# Antibody interface edits against the protease Prp

The target is the ribosomal processing cysteine protease Prp from Bacillota.

Target sequence: MVKVKVERSHKEIVTIKIFDHAGYADAGQDLVCAGVSSISVGMMNALDLLVPETCIFQLKEAYVEIKTKQSNEKTLLLLEGMLVQLKTLQESYSSYITINDQEV

Starting antibody Fv, numbered sequentially along each chain: VH: QVQLQQSGPRLVRPSQTLSLTCAISGDSVTNSKVSWNWIRQSPSRGLEWLGYTFYYESWYNDYAVSVKSRITVNPDTSRNQFTLQLNSVTPEDTALYYCARVNEYNYFDYWGQGTLVTVSS VL: QSALTQPASVSGSPGQSITISCTGTSSGMVLPSAVSWYQQHPDKAPKVLLYYVSDRASGVSSRFSGSKSGNTASLTISGLQAEDQADYHCSSLSIILAYVFGGGTKLTVL

Modelled complex:
Amino acid sequence: MVKVKVERSHKEIVTIKIFDHAGYADAGQDLVCAGVSSISVGMMNALDLLVPETCIFQLKEAYVEIKTKQSNEKTLLLLEGMLVQLKTLQESYSSYITINDQEV
Amino acid sequence: QVQLQQSGPRLVRPSQTLSLTCAISGDSVTNSKVSWNWIRQSPSRGLEWLGYTFYYESWYNDYAVSVKSRITVNPDTSRNQFTLQLNSVTPEDTALYYCARVNEYNYFDYWGQGTLVTVSS
Amino acid sequence: QSALTQPASVSGSPGQSITISCTGTSSGMVLPSAVSWYQQHPDKAPKVLLYYVSDRASGVSSRFSGSKSGNTASLTISGLQAEDQADYHCSSLSIILAYVFGGGTKLTVL
């Protein structure tokens, strides 16, 4: 199951972590993992190109982390958009994706 | 302060397994904010990342495509160390091998002292 | 070869500024904002200079600065000194290989 952990401070996103495997199908054929990867990689590129130097990224096997470094309204809007995309995918694959969104 | 101390044989015969160990002091191999990596350096290929292990609620690994069929990187929590095993070595695997930590900012902040491994008969 | 391309060598005189480039391939799945730079003297392990393009690691002189433009990151060394003679490596994230290194640049101080 892909686990999405969103951490907020004063209602603003400060961290998005995406980790573990969906278990929908074998590696290379897992549509849920492919969907999550498409959203996460695409959004990391969007943050890097459109609002550079505002986020810190980690990308490892079965682990993606996006953390705000120097946040602004545009960065926060993109991160909320990322969360909307993850929730949209979750509606189709609810047994394979969990989203925990909490104030920290 | 974090220190990485390498050990292992410096001469390996072709077709055998190259095994190296990296002992960690000043940090834990289970530190979930970092990853534990092997890199090698040769005149023909420069610095070449080989693979890592890391812990985040469970253990994960990834390996460079060039060695993926032959490599294993394993943690040893009881000894606070991690290992490299590279199977079926050839003379092209002759290199200076480093272990290194990658921190939460995605850079290699601590390196072992290096181990020159020669593969020859 | 490498997904990151560096010039093989660069030279400069003491007191000058020099720049070393690190360019990702057009097909590269490399994040230019995740570029880090390492200095390596002979017979020593690499030592980090910069991360996230322009952030200096602890204890690194402000003579070392970084920038990026598109798919190219740059390391600039101002006020060149004899001890700056070393190999310089760039590194970044790749969604295909996890980490990649450039081929390295030998800096000669004349």

Every structure described here, and every gain, loss or lack of change, is computed rather than measured.

## 1. Heavy-chain N106->Y

Heavy-chain N106->Y is predicted to diminish binding greatly relative to the starting design, which serves as the template, or best design so far. In CDR-H3, N106 hydrogen-bonds to the backbone of target F57. The tyrosine variant cannot be placed reliably, but a large ring is probably unable to reproduce the short amide's bond.

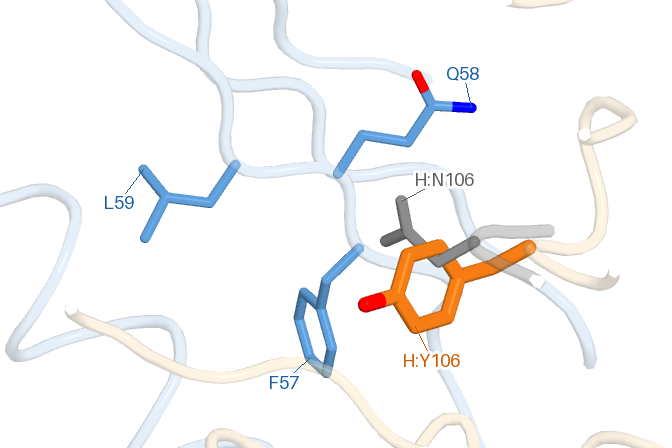
Heavy-chain N106->Y, with the old side chain in gray, the new one in orange, and target F57, Q58 and L59 in blue. These views use one predicted model apiece and draw its polar contacts as dashes; the description keeps to bonds found in a majority of the models.

## 2. Heavy-chain N103->D

With heavy-chain N103->D, predicted binding is essentially unchanged. This CDR-H3 asparagine has no consistent target contact, and aspartate only grazes target Q58. A similarly sized side chain at the margin seems to matter little, even when charged. The template keeps N103.

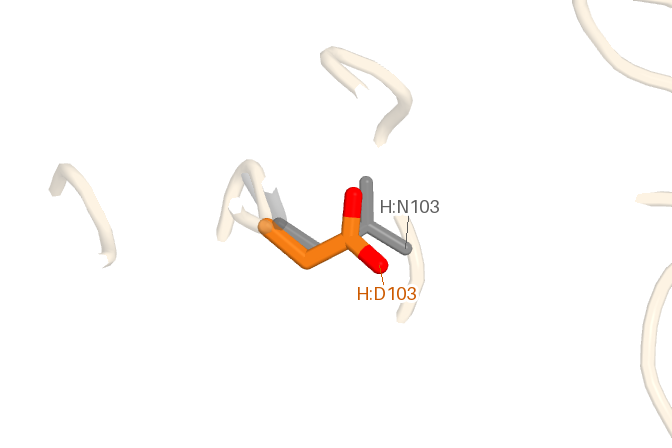
Heavy-chain N103->D, with no target residue near enough to draw.

## 3. Heavy-chain Y56->W

Heavy-chain Y56->W scores below the template and is dropped. Y56, in CDR-H2, rests against two target aromatics, F19 and Y63. The pose with tryptophan is uncertain, though the result suggests that ring size and shape matter as well as aromatic character.

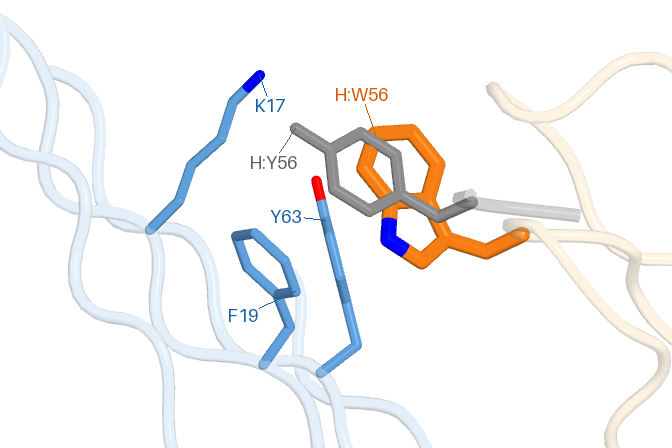
Heavy-chain Y56->W beside target K17, F19 and Y63.

## 4. Heavy-chain F54->I

After heavy-chain F54->I, predicted binding is weaker, so F54 stays. Its CDR-H2 ring lies against target K60 and Y63. Isoleucine yields no dependable pose. It is still hydrophobic, but its branched shape may be a poor substitute for a broad, flat face.

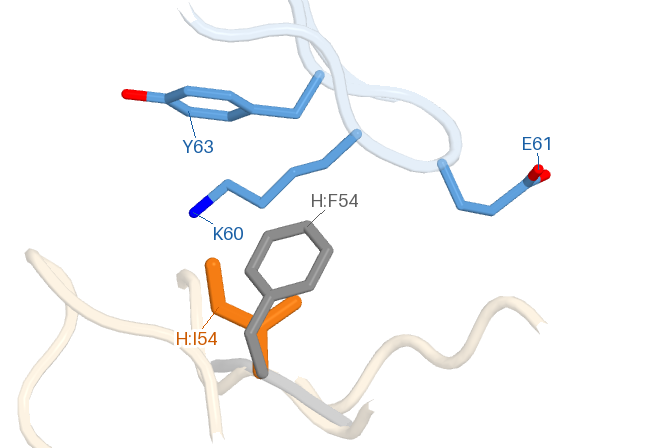
Heavy-chain F54->I, laid onto the earlier design's pose, with target K60, E61 and Y63.

## 5. Heavy-chain S35->G

Heavy-chain S35->G is inferior by the score and is set aside. S35, in CDR-H1, only brushes target K60, and the variant's placement is unclear, so contacts do not explain the loss. Glycine may loosen the local structure.

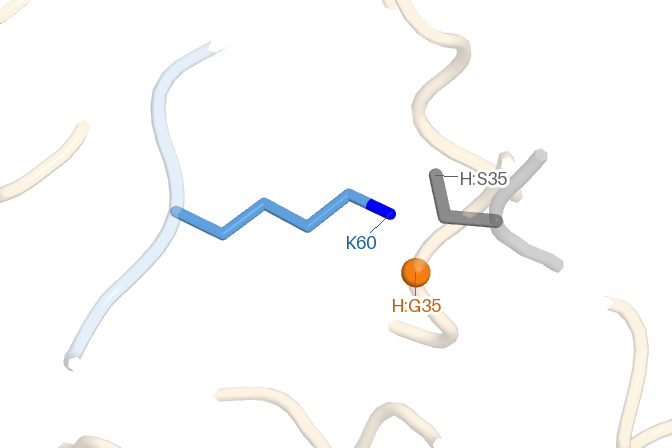
Heavy-chain S35->G near target K60.

## 6. Heavy-chain F54->Q

Heavy-chain F54->Q scores far below the template. It removes the ring that meets target K60 and Y63, and no trustworthy pose emerges. A flexible, polar amide presumably replaces even less of that nonpolar surface than isoleucine does.

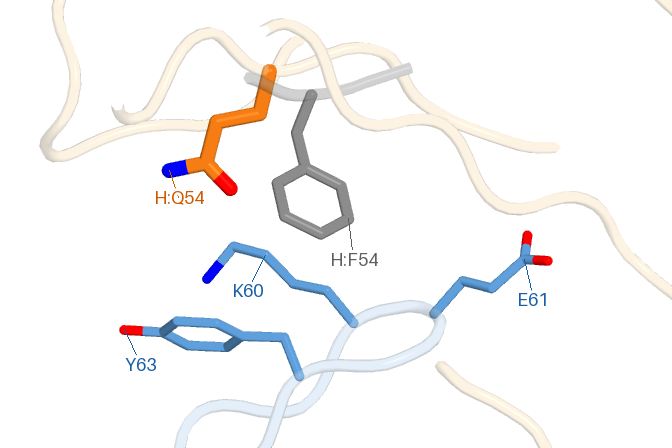
Heavy-chain F54->Q with target K60, E61 and Y63.

## 7. Heavy-chain E104->R

The charge reversal heavy-chain E104->R is predicted to diminish binding and is not kept. In CDR-H3, E104 hydrogen-bonds to target Q58 through its backbone, which arginine could in principle also do. The new pose is unresolved, but a positive charge may sit badly near target K67.

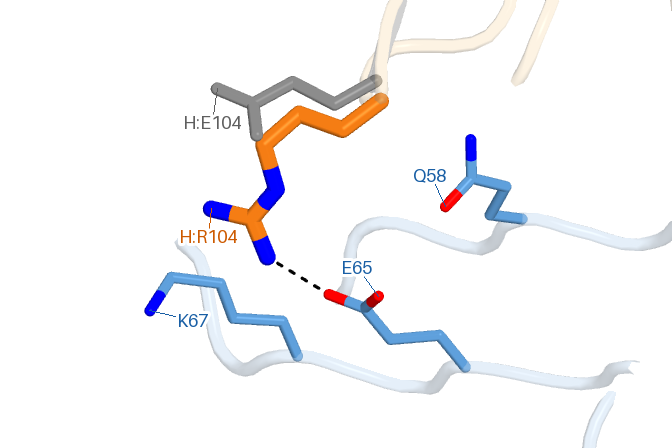
Heavy-chain E104->R alongside target Q58, E65 and K67.

## 8. Light-chain S33->D

Light-chain S33->D gives weaker predicted binding, leaving the template as it is. S33, in CDR-L1, hydrogen-bonds to target D48, a helix residue. Aspartate's contacts cannot be assigned with confidence, but it lacks serine's hydroxyl donor, and its short side chain may hold a negative charge against that target acid.

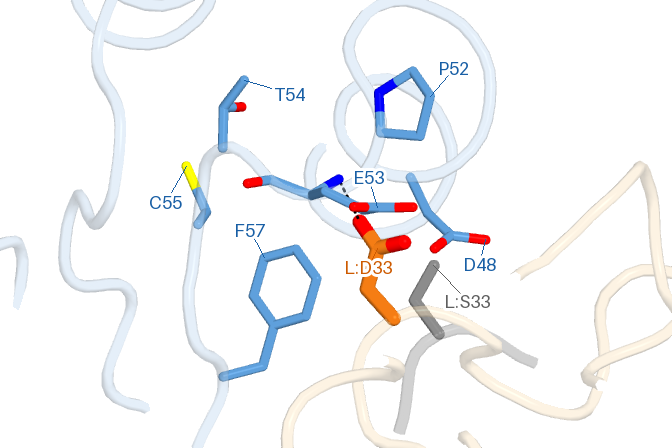
Light-chain S33->D among target D48, P52, E53, T54, C55 and F57.

## 9. Heavy-chain Y60->R

Heavy-chain Y60->R is predicted to boost binding, and the variant becomes the template. In CDR-H2, tyrosine simply leans on target A62. Arginine forms a salt bridge with target D20 and a hydrogen bond to the backbone of target A62. Its long reach and positively charged donor group appear well matched to these loops.

Two salt bridges also appear elsewhere, from heavy-chain E57 to target K5 and from heavy-chain E104 to target K67, and may share in the gain.

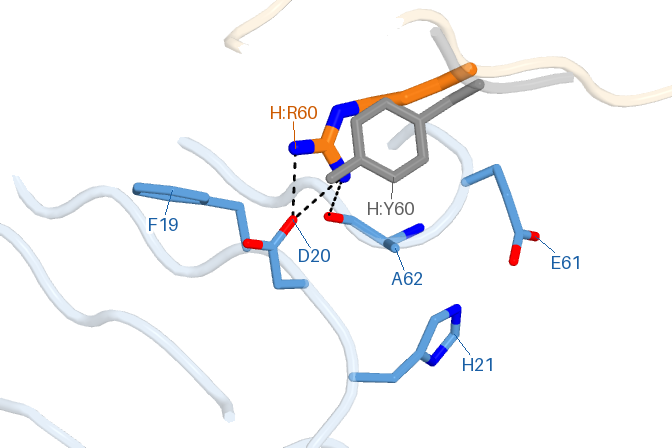
Heavy-chain Y60->R with target F19, D20, H21, E61 and A62.

## 10. Heavy-chain S35->Y

With heavy-chain S35->Y, predicted binding is much weaker than for the new template. Serine makes only glancing contact with target K60, and the tyrosine variant has no settled pose. Crowding is a plausible cause. Since glycine also loses ground, this position seems to favor a side chain that is present but small.

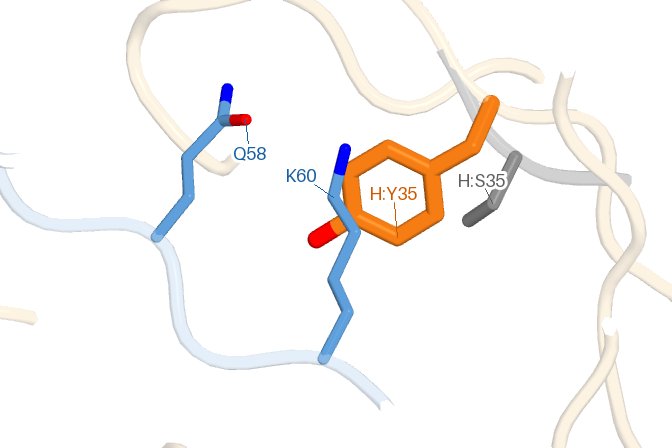
Heavy-chain S35->Y near target Q58 and K60.

## 11. Heavy-chain F54->R

Heavy-chain F54->R is far inferior by the score. Although its pose is uncertain, arginine would replace the ring against target K60 and Y63 with a positive charge near that lysine. Branched, polar and charged replacements all fall short, which points to the ring's packing as the feature to preserve.

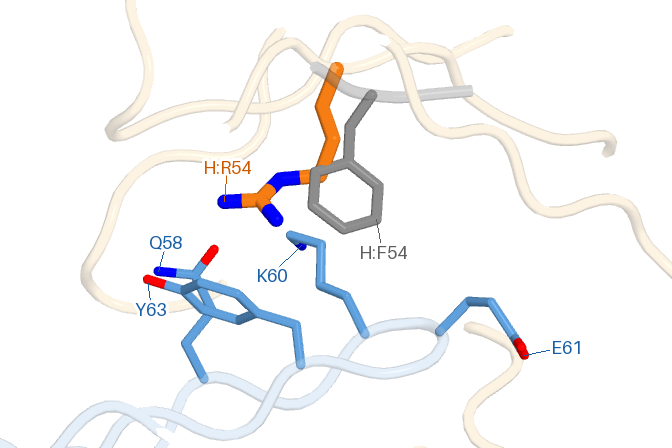
Heavy-chain F54->R beside target Q58, K60, E61 and Y63.

## 12. Heavy-chain E57->L

Heavy-chain E57->L scores about level with the template and is not adopted. In CDR-H2, E57 forms salt bridges with target K3 and K5 and touches target F19, but also lies near the like charge of target D20. Leucine retains only the F19 contact.

Meanwhile, heavy-chain S35 settles against target K60, and heavy-chain E104 loses its backbone bond to target Q58. Lost attractions may roughly cancel relieved repulsion and new packing.

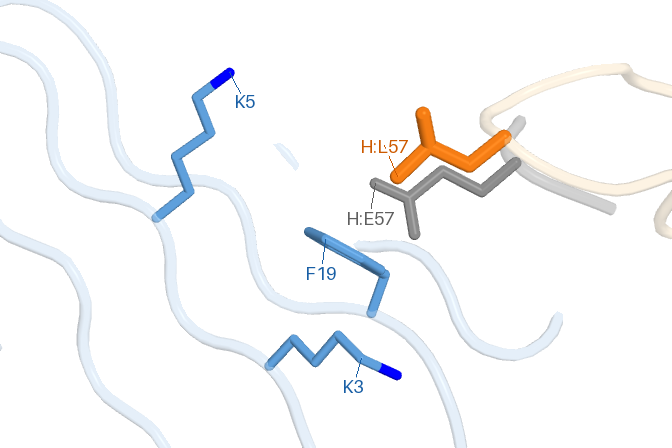
Heavy-chain E57->L with target K3, K5 and F19.

## 13. Heavy-chain Y107->A

After heavy-chain Y107->A, predicted binding is much stronger, and the edit joins the template. Neither residue at this CDR-H3 position makes a steady target contact, so the effect looks indirect. Light-chain Y52 gains packing against target E53 and K69, and light-chain Y99 gains a hydrogen bond to target K60.

Some contacts disappear: the salt bridge from heavy-chain E57 to target K3, and the packing of heavy-chain D62 on target E61 and light-chain L97 on target L59. Removing a bulky ring may let neighboring loops seat more favorably despite these losses.

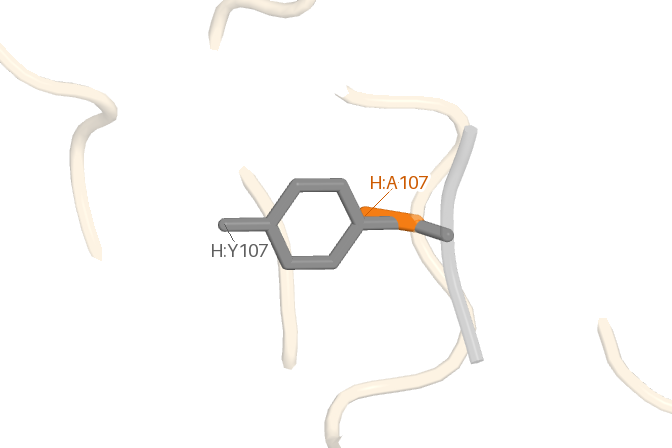
Heavy-chain Y107->A, with no target residue within drawing distance.

## 14. Light-chain I95->F

Light-chain I95->F makes little difference to predicted binding, so I95 remains. In CDR-L3, isoleucine contacts target V41 and L59. Phenylalanine keeps both and extends along the target helix to M44 and N45. The patch seems to accept either hydrophobic shape without rewarding wider coverage, even though light-chain L31 also gains contact with target D48.

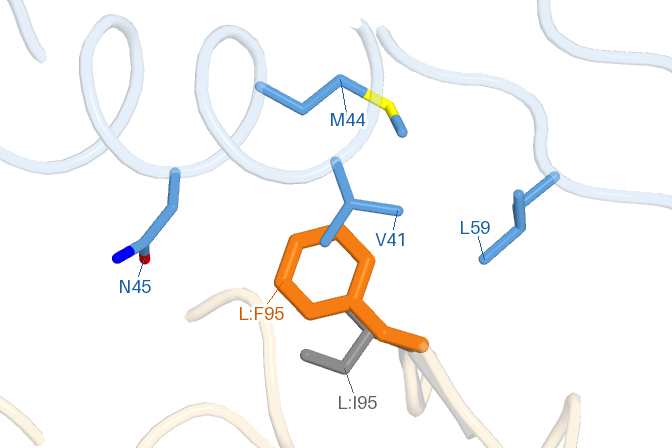
Light-chain I95->F against target V41, M44, N45 and L59.

## 15. Light-chain G28->A

Light-chain G28->A is predicted to diminish binding sharply and is discarded. Neither residue consistently touches the target, but glycine permits backbone angles that alanine disfavors, so CDR-L1 may change shape.

Contacts shift in both chains. Heavy-chain R60 loses its bond to the backbone of target A62, and light-chain Y52 no longer rests on target E53 and K69. New contacts evidently fail to compensate: heavy-chain D62 meets target E61, light-chain L31 meets target L59, and the light-chain V30 backbone bonds to target N45.

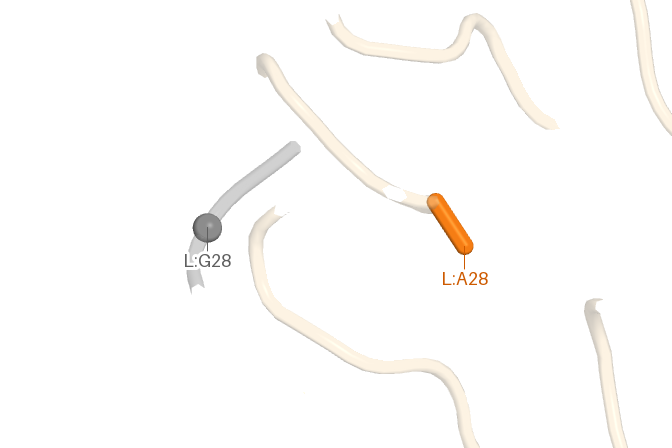
Light-chain G28->A, with the old binder laid onto the new pose and no target residue close enough to show.

## 16. Light-chain S33->E

Light-chain S33->E is comparable to the template by the score, and serine is retained. Glutamate trades the hydrogen bond to target D48 for a like-charge approach, but it also bonds to the backbone of target E53 and lies against target F57. Its extra length may provide compensation that aspartate cannot reach.

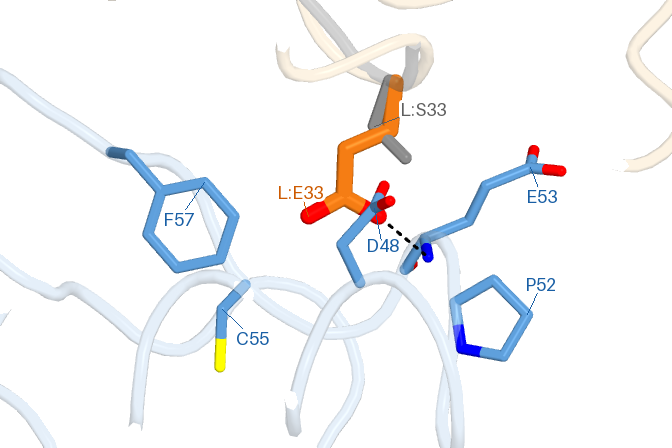
Light-chain S33->E among target D48, P52, E53, C55 and F57.

## 17. Light-chain P32->M

Light-chain P32->M scores above the template and is carried forward. In CDR-L1, proline scarcely reaches target D48, whereas methionine hydrogen-bonds to it through the backbone. Proline has no backbone NH, so the benefit may come from supplying that donor more than from methionine's side chain.

Next door, light-chain L31 gains packing on target D48, while light-chain S33 now touches target E53 and bonds to its backbone.

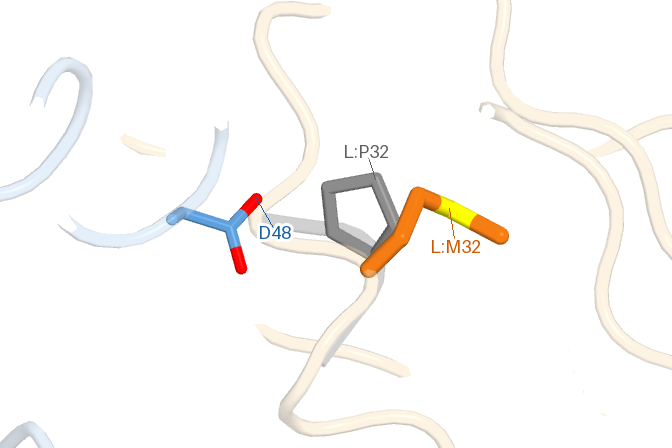
Light-chain P32->M beside target D48.

## 18. Heavy-chain R60->Y

With heavy-chain R60->Y, predicted binding is far weaker, so arginine stays. Tyrosine again rests on target A62, giving up the bond to that backbone and the salt bridge with target D20. Heavy-chain E57 no longer sits close to that target acid, but the relief appears insufficient. The reversal supports the value of R60 in this later template too.

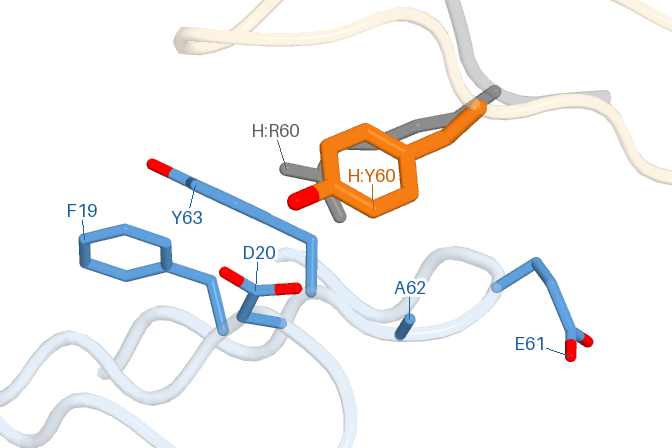
Heavy-chain R60->Y with target F19, D20, E61, A62 and Y63.

## The resulting design and what the predictions favor

The best design is the template from step 17, carrying heavy-chain Y60->R/Y107->A and light-chain P32->M. It scores far above the start, and its interface is modelled with confidence.

Final sequence: VH: QVQLQQSGPRLVRPSQTLSLTCAISGDSVTNSKVSWNWIRQSPSRGLEWLGYTFYYESWRNDYAVSVKSRITVNPDTSRNQFTLQLNSVTPEDTALYYCARVNEYNAFDYWGQGTLVTVSS VL: QSALTQPASVSGSPGQSITISCTGTSSGMVLMSAVSWYQQHPDKAPKVLLYYVSDRASGVSSRFSGSKSGNTASLTISGLQAEDQADYHCSSLSIILAYVFGGGTKLTVL

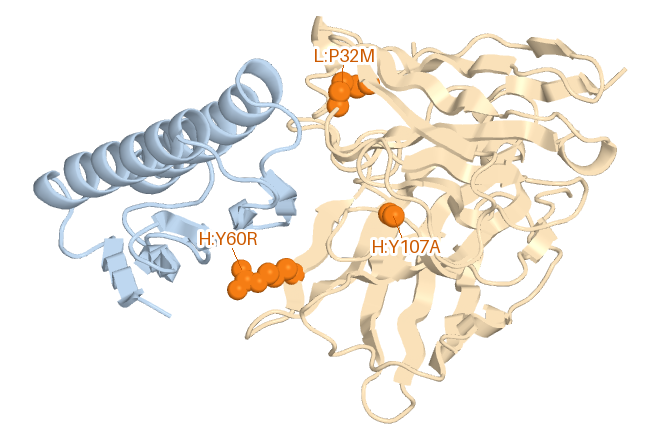
The whole final complex, with the target in pale blue, the binder in pale orange and side chains that differ from the start as orange spheres.

On the heavy chain, the predictions favor aromatics F54 and Y56 against the target surface formed by F19, K60 and Y63, with R60 supplying a long, positive side chain for target D20 and A62. Heavy-chain N106 offers a compact amide to the target F57 backbone, while heavy-chain E104 and Y105 engage target Q58 and I56.

On the light chain, they favor hydrogen-bond donors facing target D48: a backbone NH at position 32 and a hydroxyl at 33, although glutamate is tolerated at the latter. Either isoleucine or phenylalanine suits light-chain position 95. Light-chain Y52, D55 and Y99 add packing, a salt bridge and hydrogen bonds, though no step tests them directly.

Small residues are also preferred at heavy-chain S35 and A107 and light-chain G28, despite little direct contact. The predictions disfavor removing the heavy-chain F54 ring, enlarging heavy-chain Y56 or N106, reversing the charge of heavy-chain E104, and either stripping or greatly enlarging heavy-chain S35. On the light chain, they argue against alanine at 28, proline at 32 and aspartate at 33.